# Mutating a minibinder against a bacterial FHA domain protein

The target was an FHA domain-containing protein from a Gammaproteobacteria bacterium, and the sequence used may represent one domain of it.

Target sequence: MPKLVLVFEDVAVKEYALARQELLIGRLPEAAISLDDATVSSRHAILESEVARDHSQTFYIRDLSSRNGTYMDGRRILRKPLHHGDEFRIGWSTFRFLASDGRVLQV

Starting sequence of the 71-residue minibinder: MDREFAERILRVIDEAMRDKGFSYRVRRRLIRAARRRGFNRRFFIRLLRFLIQQGSSAELRAILRELEREQ

This is the structural model for those sequences.
Amino acid sequence: MPKLVLVFEDVAVKEYALARQELLIGRLPEAAISLDDATVSSRHAILESEVARDHSQTFYIRDLSSRNGTYMDGRRILRKPLHHGDEFRIGWSTFRFLASDGRVLQV
Amino acid sequence: MDREFAERILRVIDEAMRDKGFSYRVRRRLIRAARRRGFNRRFFIRLLRFLIQQGSSAELRAILRELEREQ
């Protein structure tokens, strides 16, 4: 099962199973990933997936017009696909996407 | 940083992580990371700020304030 992990200094400190089609990230307590971080918008970004005709699944991180942005590789992004090992930053929090299976070995 | 003081801070951090629902495996990894860095003061400051963002406590804030005050 694919996961999103909260990372601190290359340590995975919390895991979020991606069993749902969409996960809201933001400061709102009801967000799937709720961040107690004043630099994060209430509804900051969303992790969403698309299923192709061959039933393959691609996950995307999409910024929801946040005040301070969502970043990958130091660049502000609007919407980007996530591959195994990709990281993105929201506020002071860094997340890493982990694919569910043997694709983790293609490093 | 004094080793005895650093070990005391680590115990408080470990308890706070447990209270916040961090698994034993995660707590062990973070404690090992702190030890690998030779009890670096800046690492503890960053870790405390990170943990406060996951849910603050008066004890974590007091330790953070103490570390930020001392050079």

The site on the target comprised the strand residues Leu6, Phe8, Val11, Ala12, Val13, Lys14, Tyr16, Ser34, Leu35 and Ser93, together with the loop residues Glu9, Asp36, Asp37 and Trp92. All structures and binding outcomes here were predicted by computer, and none was measured. Each variant was made by mutating the running best binder, initially the starting design, and was then compared with it.

## Variant 1

Leucine 30 in helix 2 was mutated to isoleucine, along with phenylalanine 43 to methionine and arginine 46 to leucine in helix 3. The starting design could not be placed reliably on the target, so these residues had no assignable contacts.

The combination was predicted to be deleterious. Its placement was also uncertain, leaving no contacts to explain the result, and the starting design was retained.

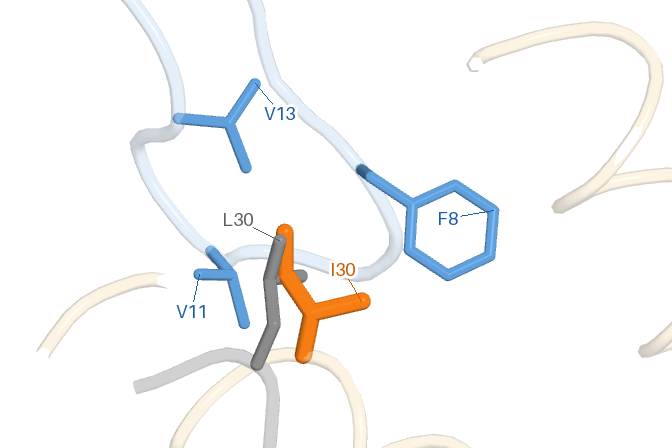
Leucine 30 to isoleucine, with the old side chain in gray, the new one in orange, and target Phe8, Val11 and Val13 in blue. Each close-up shows one of several predicted models, with close polar atoms joined by dashes; the description keeps to bonds found in a majority of the models.

## Variant 2

The only mutation was glutamine 53 to alanine in helix 3, again at a position with no dependable contacts.

This was predicted to be strongly beneficial, and the variant became the running best. The binder now had a defined position, with a hydrogen bond between the backbones of its Ala53 and target Asp36. Such a bond requires the main chains to come close, which a methyl side chain probably allowed more readily than the longer glutamine.

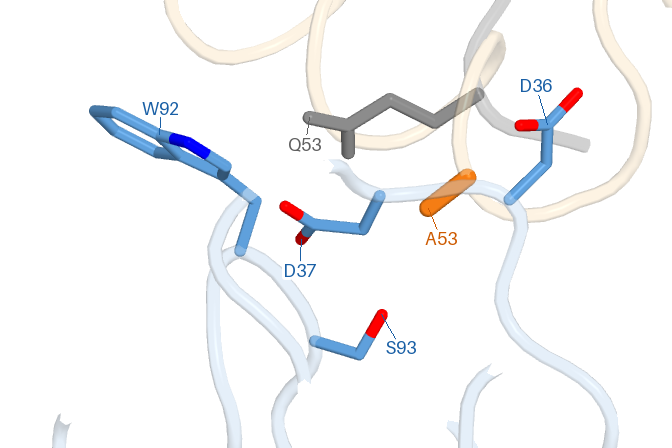
Glutamine 53 to alanine, shown with target Asp36, Asp37, Trp92 and Ser93.

## Variant 3

Phenylalanine 22 to isoleucine, in a loop, was combined with arginine 29 to proline and arginine 37 to tyrosine in helix 2. Phe22 had rested on target Val13 and Arg29 on target Val11, while Arg37 had formed a salt bridge with target Glu9.

The predicted effect was deleterious. Ile22 made no consistent contact, Pro29 still met target Val11, and Tyr37 hydrogen-bonded to target Glu9. Binder Gln54 lost its hydrogen bond to target Lys14. Proline lacks a backbone amide hydrogen and may have disturbed helix 2, though it was not tested alone.

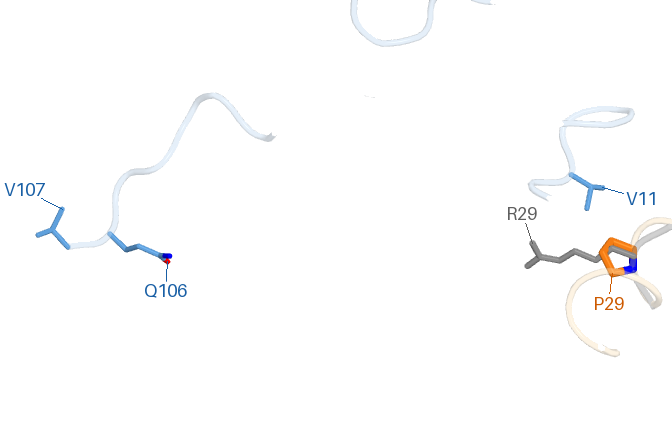
Arginine 29 to proline, shown with target Val11, Gln106 and Val107.

## Variant 4

This variant carried phenylalanine 22 to leucine, valine 26 to leucine in helix 2, and isoleucine 52 to methionine in helix 3. Phe22 and Val26 had both lain against target Val13, whereas Ile52 had only grazed target Asp36.

Together they were predicted to be strongly deleterious. Those contacts persisted and Leu26 also reached target Val11, but the bond from binder Gln54 to target Lys14 disappeared. Extra bulk at position 26 might have shifted the binder, although the contacts did not account for so large a decline.

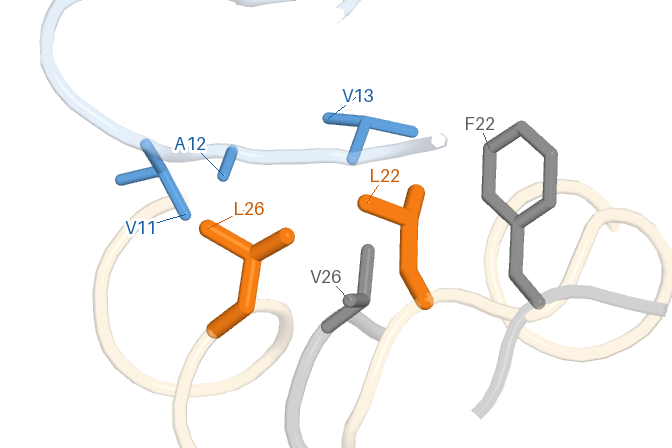
Valine 26 to leucine and phenylalanine 22 to leucine, with target Val11, Ala12 and Val13.

## Variant 5

Phenylalanine 22 to isoleucine was joined by arginine 29 to isoleucine and, in helix 3, leucine 47 to valine. The old residues had contacted target Val13, Val11 and Phe8, respectively.

A strongly deleterious effect was predicted. Ile22 and Val47 kept their partners, but Ile29 only brushed target Val11. That valine gained binder Val26 and lost binder Leu30, and binder Gln54 no longer bonded to target Lys14. Three new beta-branched side chains may have fitted the surface less well.

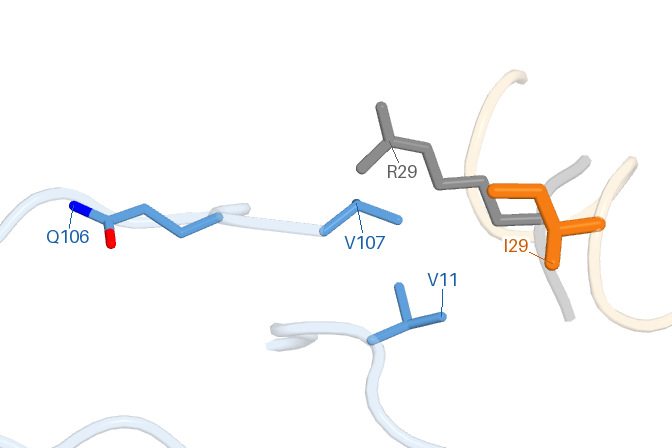
Arginine 29 to isoleucine, shown with target Val11, Gln106 and Val107.

## Variant 6

Arginine 37 to glutamate reversed the charge of the helix 2 residue that had been salt-bridged to target Glu9.

The reversal was predicted to be neutral, and variant 2 remained the running best. Glu37 had no lasting contact with the target. The bridge therefore seemed to contribute little, perhaps because water competed well for both charges.

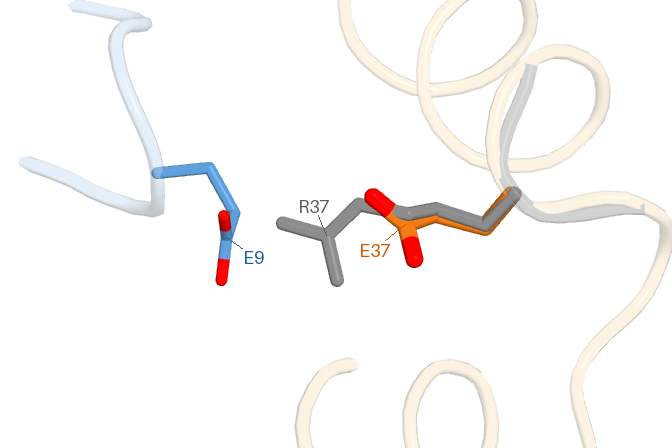
Arginine 37 to glutamate, shown with target Glu9.

## Variant 7

Arginine 37 to tyrosine came with two helix 3 mutations, phenylalanine 43 to valine and glutamine 54 to glutamate. Arg37 had paired with target Glu9, and Phe43 had covered target Phe8 and Glu9. Gln54 had leaned on target Leu6 while hydrogen-bonding to target Lys14.

The set was predicted to be strongly deleterious. Tyr37 lay against target Glu9 and hydrogen-bonded to it, and binder Leu30 gained target Val13. However, Val43 scarcely reached target Phe8, and Glu54 kept only target Leu6. Thinner packing at position 43 and the new charge at 54 were both plausible causes.

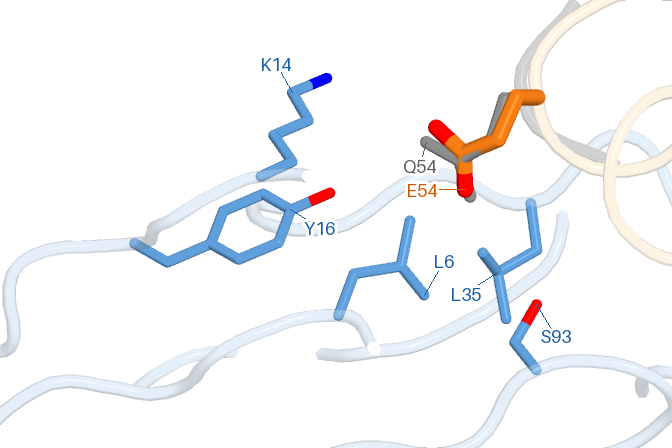
Glutamine 54 to glutamate, with target Leu6, Lys14, Tyr16, Leu35 and Ser93.

## Variant 8

Arginine 29, phenylalanine 43 and arginine 49 were each mutated to tyrosine. Arg29 had contacted target Val11, Phe43 target Phe8 and Glu9, and Arg49, in helix 3, target Trp92.

The prediction was neutral, and the tyrosines were not kept. Each preserved its predecessor's contacts, suggesting that these positions had room for a ring. Binder Val26 replaced Leu30 against target Val11. Binder Gln54 also lost its bond to target Lys14, so that loss alone was unlikely to explain the earlier declines.

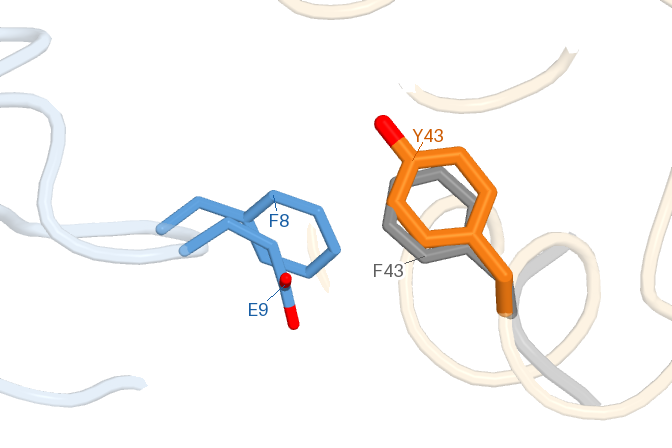
Phenylalanine 43 to tyrosine, shown with target Phe8 and Glu9.

## Variant 9

Arginine 29 to glutamine was combined with phenylalanine 50 to valine and isoleucine 52 to leucine. Arg29 had rested on target Val11, Phe50 in helix 3 had spanned target Leu6, Phe8 and Val13, and Ile52 had skimmed target Asp36.

This variant was predicted to be beneficial and became the running best. Gln29 and Leu52 kept the earlier contacts, Val50 met only target Leu6 and Phe8, and binder Gln54 gained a hydrogen bond to target Tyr16. The smaller valine may have let helix 3 settle more favorably, but no single mutation could be credited.

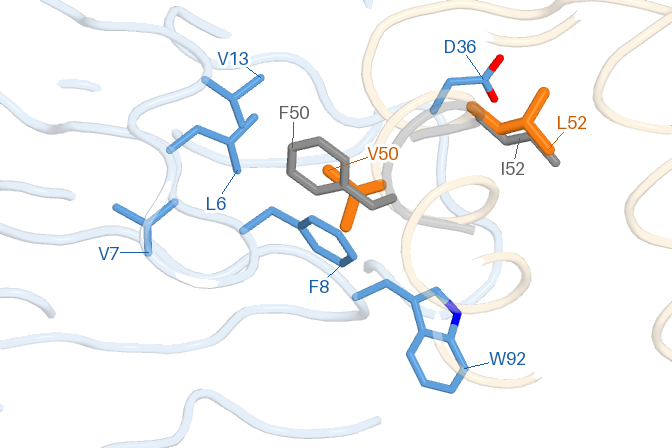
Phenylalanine 50 to valine and isoleucine 52 to leucine, with target Leu6, Phe8, Val13, Asp36 and Trp92.

## Variant 10

The mutations were arginine 25 to glycine and leucine 30 to valine in helix 2, plus leucine 47 to phenylalanine. Arg25 had lacked a regular partner, Leu30 had contacted target Val11, and Leu47 target Phe8.

Their joint effect was predicted to be strongly deleterious. Gly25 made no stable contact, and Val30 merely grazed target Val13. Phe47 stayed on target Phe8, but binder Val50 lost it. Glycine may have loosened helix 2, while the two size changes may have upset the hydrophobic fit.

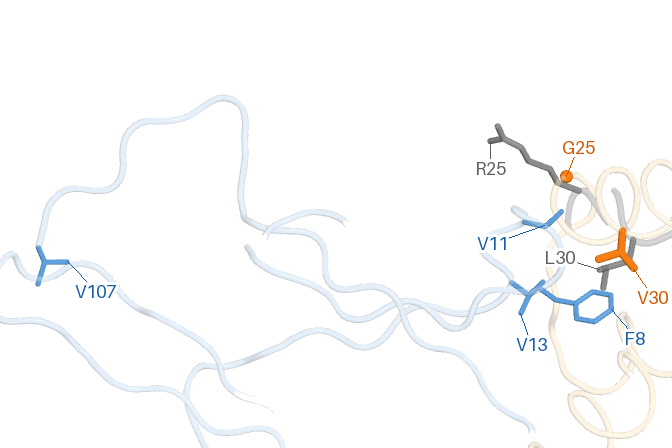
Leucine 30 to valine and arginine 25 to glycine, with target Phe8, Val11, Val13 and Val107.

## Variant 11

Valine 50 was mutated to aspartate. The valine had sat against target Leu6 and Phe8.

On its own, this mutation was predicted to be strongly deleterious, and the binder could no longer be placed with confidence. The likely reason was the cost of stripping water from a carboxylate and setting it against nonpolar side chains that offered no hydrogen bonds in return.

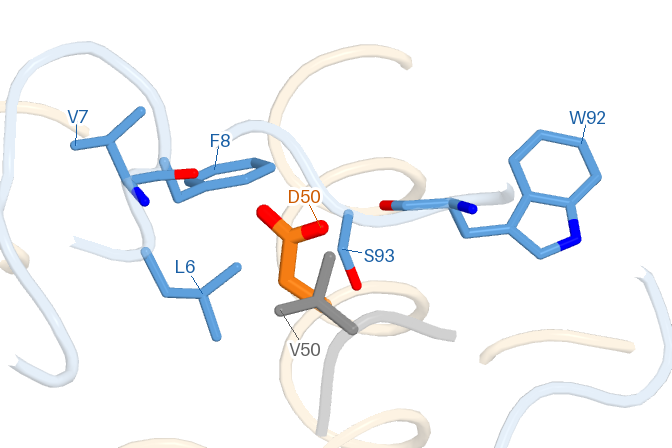
Valine 50 to aspartate, with target Leu6, Val7, Phe8, Trp92 and Ser93.

## Variant 12

Arginine 25 to tyrosine altered a helix 2 position that had made no persistent contact with the target.

A neutral effect was predicted, leaving variant 9 as the running best. The tyrosine found no regular partner either, so this position probably lay outside the working interface.

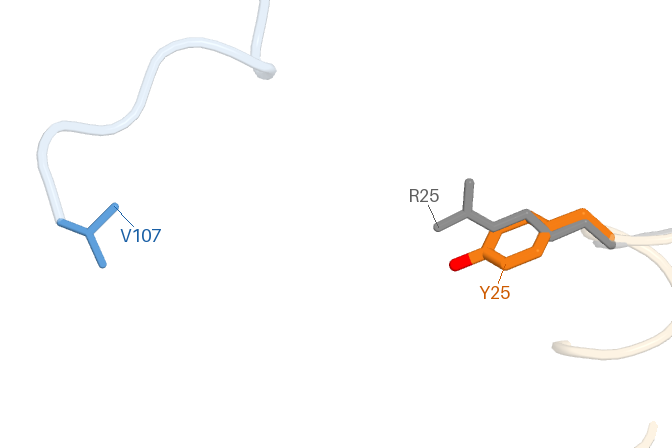
Arginine 25 to tyrosine, shown with target Val107.

## Variant 13

Phenylalanine 22 to leucine was made with glutamine 29 to alanine and, in helix 3, leucine 48 to isoleucine. Phe22 had touched target Val13 and Gln29 target Val11, while Leu48 had no consistent target partner.

The trio was predicted to be neutral and was not carried forward. All three positions behaved as before, and binder Val50 gained contact with target Trp92. Smaller side chains apparently sufficed at 22 and 29, which suggested that Leu22 alone had not caused the decline in variant 4.

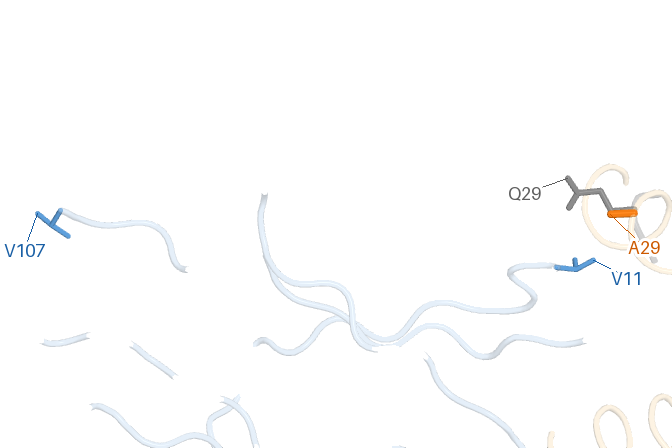
Glutamine 29 to alanine, shown with target Val11 and Val107.

## Variant 14

Arginine 37 to isoleucine accompanied alanine 53 to arginine and, in a loop, serine 56 to arginine. Arg37 had bridged to target Glu9, Ala53 had made the backbone bond with target Asp36, and Ser56 had lightly touched that same aspartate.

The result was predicted to be strongly deleterious, with no reliable binding arrangement remaining. Although arginines could complement target Asp36 and Asp37 in charge, a long side chain at 53 probably blocked close approach. That inference agreed with variant 2, but the other two mutations may have contributed.

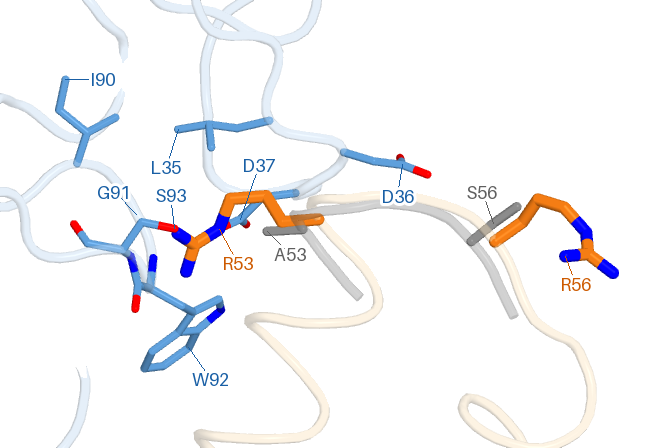
Alanine 53 to arginine and serine 56 to arginine, overlaid on the earlier design's pose, with target Asp36, Asp37, Trp92 and neighboring residues.

## Variant 15

Glutamine 54 to glutamate was now tested alone. Gln54 had lain against target Leu6 and hydrogen-bonded to target Lys14 and Tyr16.

The swap was predicted to be strongly deleterious. Yet Glu54 kept the contacts with target Leu6 and Tyr16 and formed a salt bridge with target Lys14, so the contacts did not explain the loss. Partly burying a charge beside a leucine may have cost more than the bridge returned.

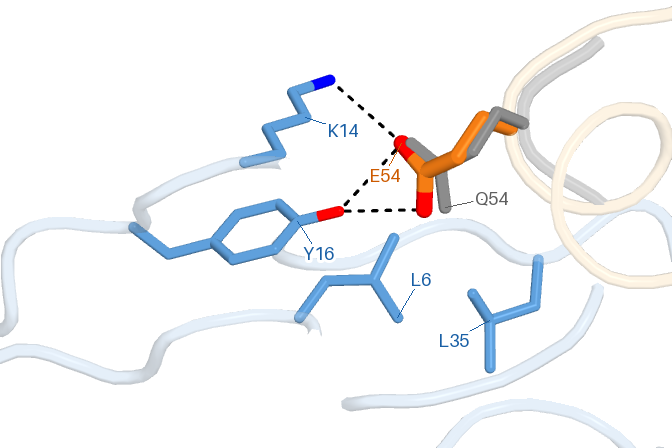
Glutamine 54 to glutamate, with target Leu6, Lys14, Tyr16 and Leu35.

## Variant 16

Alanine 33 to valine in helix 2 was paired with phenylalanine 43 to isoleucine. Ala33 had not consistently reached the target, whereas Phe43 had contacted target Phe8 and Glu9.

The pair was predicted to be beneficial, giving a new running best. Val33 now pressed against target Glu9, and Ile43 retained target Phe8, which the shorter valine in variant 7 had hardly reached. Two medium side chains may have fitted here better than an alanine and a ring, though their effects were not separated.

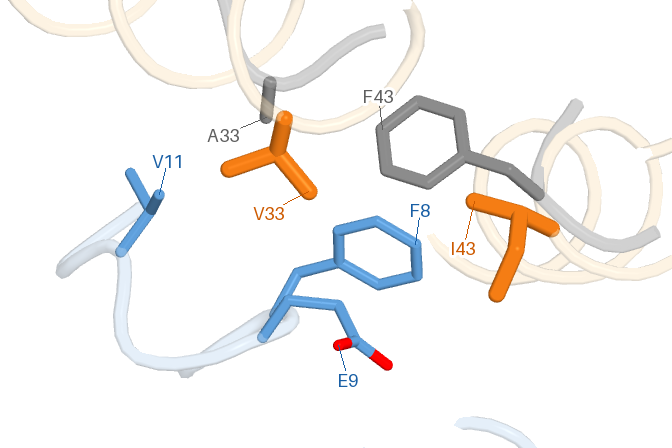
Phenylalanine 43 to isoleucine and alanine 33 to valine, with target Phe8, Glu9 and Val11.

## Variant 17

Alanine 6 to glycine in helix 1 was combined with glutamate 70 to alanine in helix 4. Neither old residue had engaged the target steadily.

These mutations were predicted to be neutral and were not retained. The new residues also lacked target partners, and their position away from the interface probably accounted for the result.

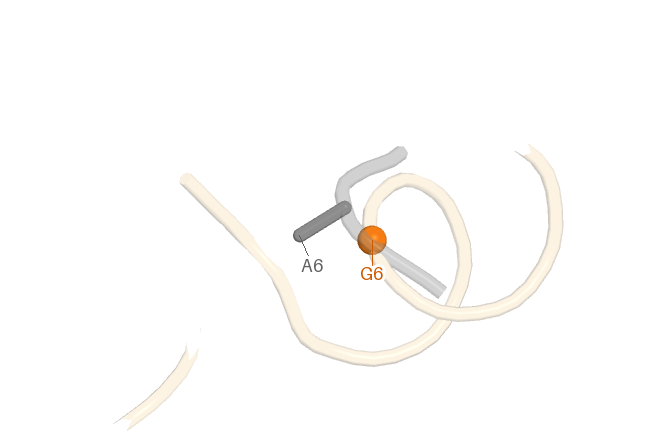
Alanine 6 to glycine, with no target residue near enough to be drawn.

## Variant 18

The mutations were phenylalanine 22 to methionine, leucine 47 to isoleucine and glutamine 54 to methionine. Phe22 had met target Val13 and Leu47 target Phe8. Gln54 had touched target Leu6 and bonded to target Lys14 and Tyr16.

The variant was predicted to be deleterious. Met22 and Ile47 kept their partners, while Met54 lay on target Val13 and Lys14, with a backbone hydrogen bond to the lysine. Binder Arg46 gained packing against target Glu9, and target Asp36 gained packing from binder Leu52 and a hydrogen bond from binder Ser56. However, binder Leu30 lost target Val11, and binder Ala53 lost its backbone bond. The new contacts apparently did not compensate for those given up.

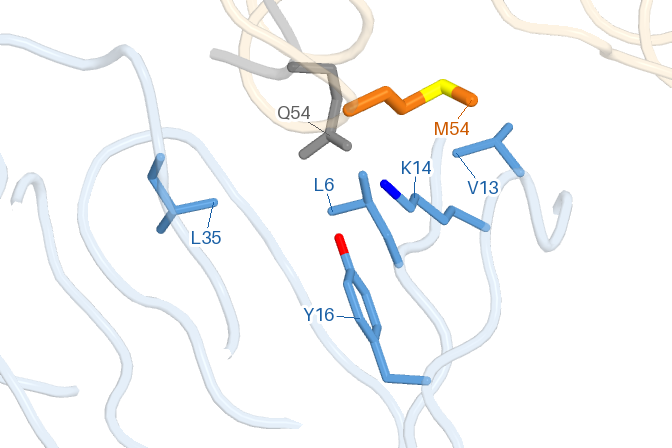
Glutamine 54 to methionine, with target Leu6, Val13, Lys14, Tyr16 and Leu35.

## Variant 19

Aspartate 19 to arginine in helix 1 and arginine 25 to glutamate in helix 2 reversed two charges. Neither position had held a stable target contact.

The predicted effect was neutral, so the running best was unchanged. Neither new residue engaged the target, suggesting that charge mattered little at these positions.

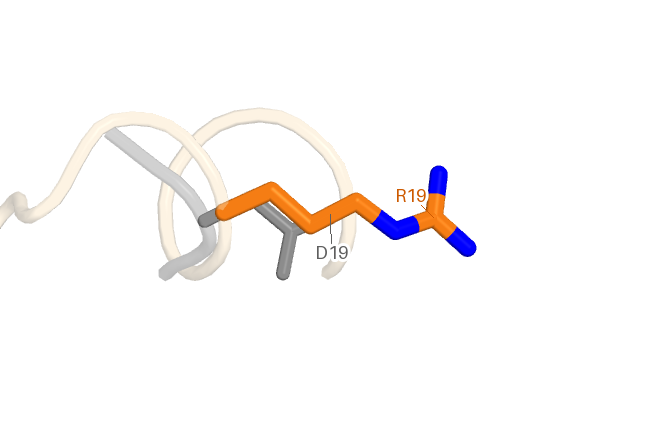
Aspartate 19 to arginine, with no target residue within drawing range.

## The resulting design

Variant 16 was the overall best, with predicted binding far better than that of the start. It carried glutamine 53 to alanine, arginine 29 to glutamine, phenylalanine 50 to valine, isoleucine 52 to leucine, alanine 33 to valine and phenylalanine 43 to isoleucine. Its interface, built mainly from helices 2 and 3, was modelled with confidence.

Final sequence: MDREFAERILRVIDEAMRDKGFSYRVRRQLIRVARRRGFNRRIFIRLLRVLLAQGSSAELRAILRELEREQ

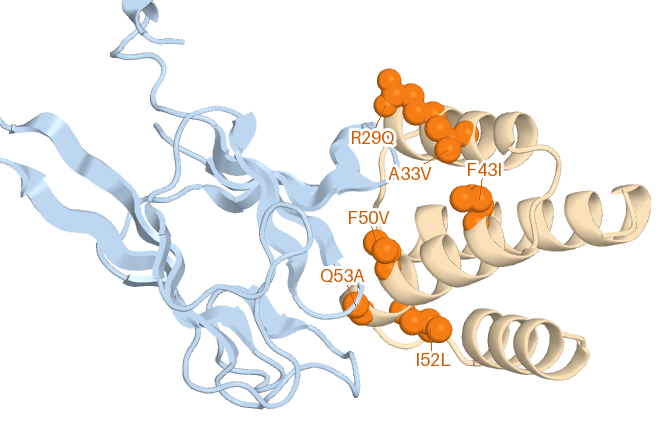
The whole final complex, with the target in pale blue, the binder in pale orange, and side chains that differ from the start as orange spheres.

## What the target wants from a binder

The predictions favored well-fitted nonpolar side chains over the target's hydrophobic strand residues. Binder Phe22, Val26 and Leu30 covered target Val13, and binder Gln29 and Leu30 covered target Val11. Binder Leu30, Ile43, Arg46 and Leu47 surrounded target Phe8, while binder Val50 met target Leu6. Every variant that altered binder Val26, Leu30 or Leu47 fared worse, although each carried other mutations too.

The clearest predicted preferences lay in helix 3: a nonpolar residue at 50, a small one at 53 to permit the backbone bond with target Asp36, and a neutral amide at 54 to bond with target Lys14 and Tyr16. Elsewhere, binder Arg49 rested on target Trp92, and target Glu9 received packing from binder Val33 and salt bridges from binder Arg37 and Arg46, of which the Arg37 bridge appeared dispensable.

The predictions argued against a carboxylate at binder position 50 or 54, even where it gained a salt bridge, and against a long side chain at 53. Less certainly, they also disfavored proline or glycine within helix 2.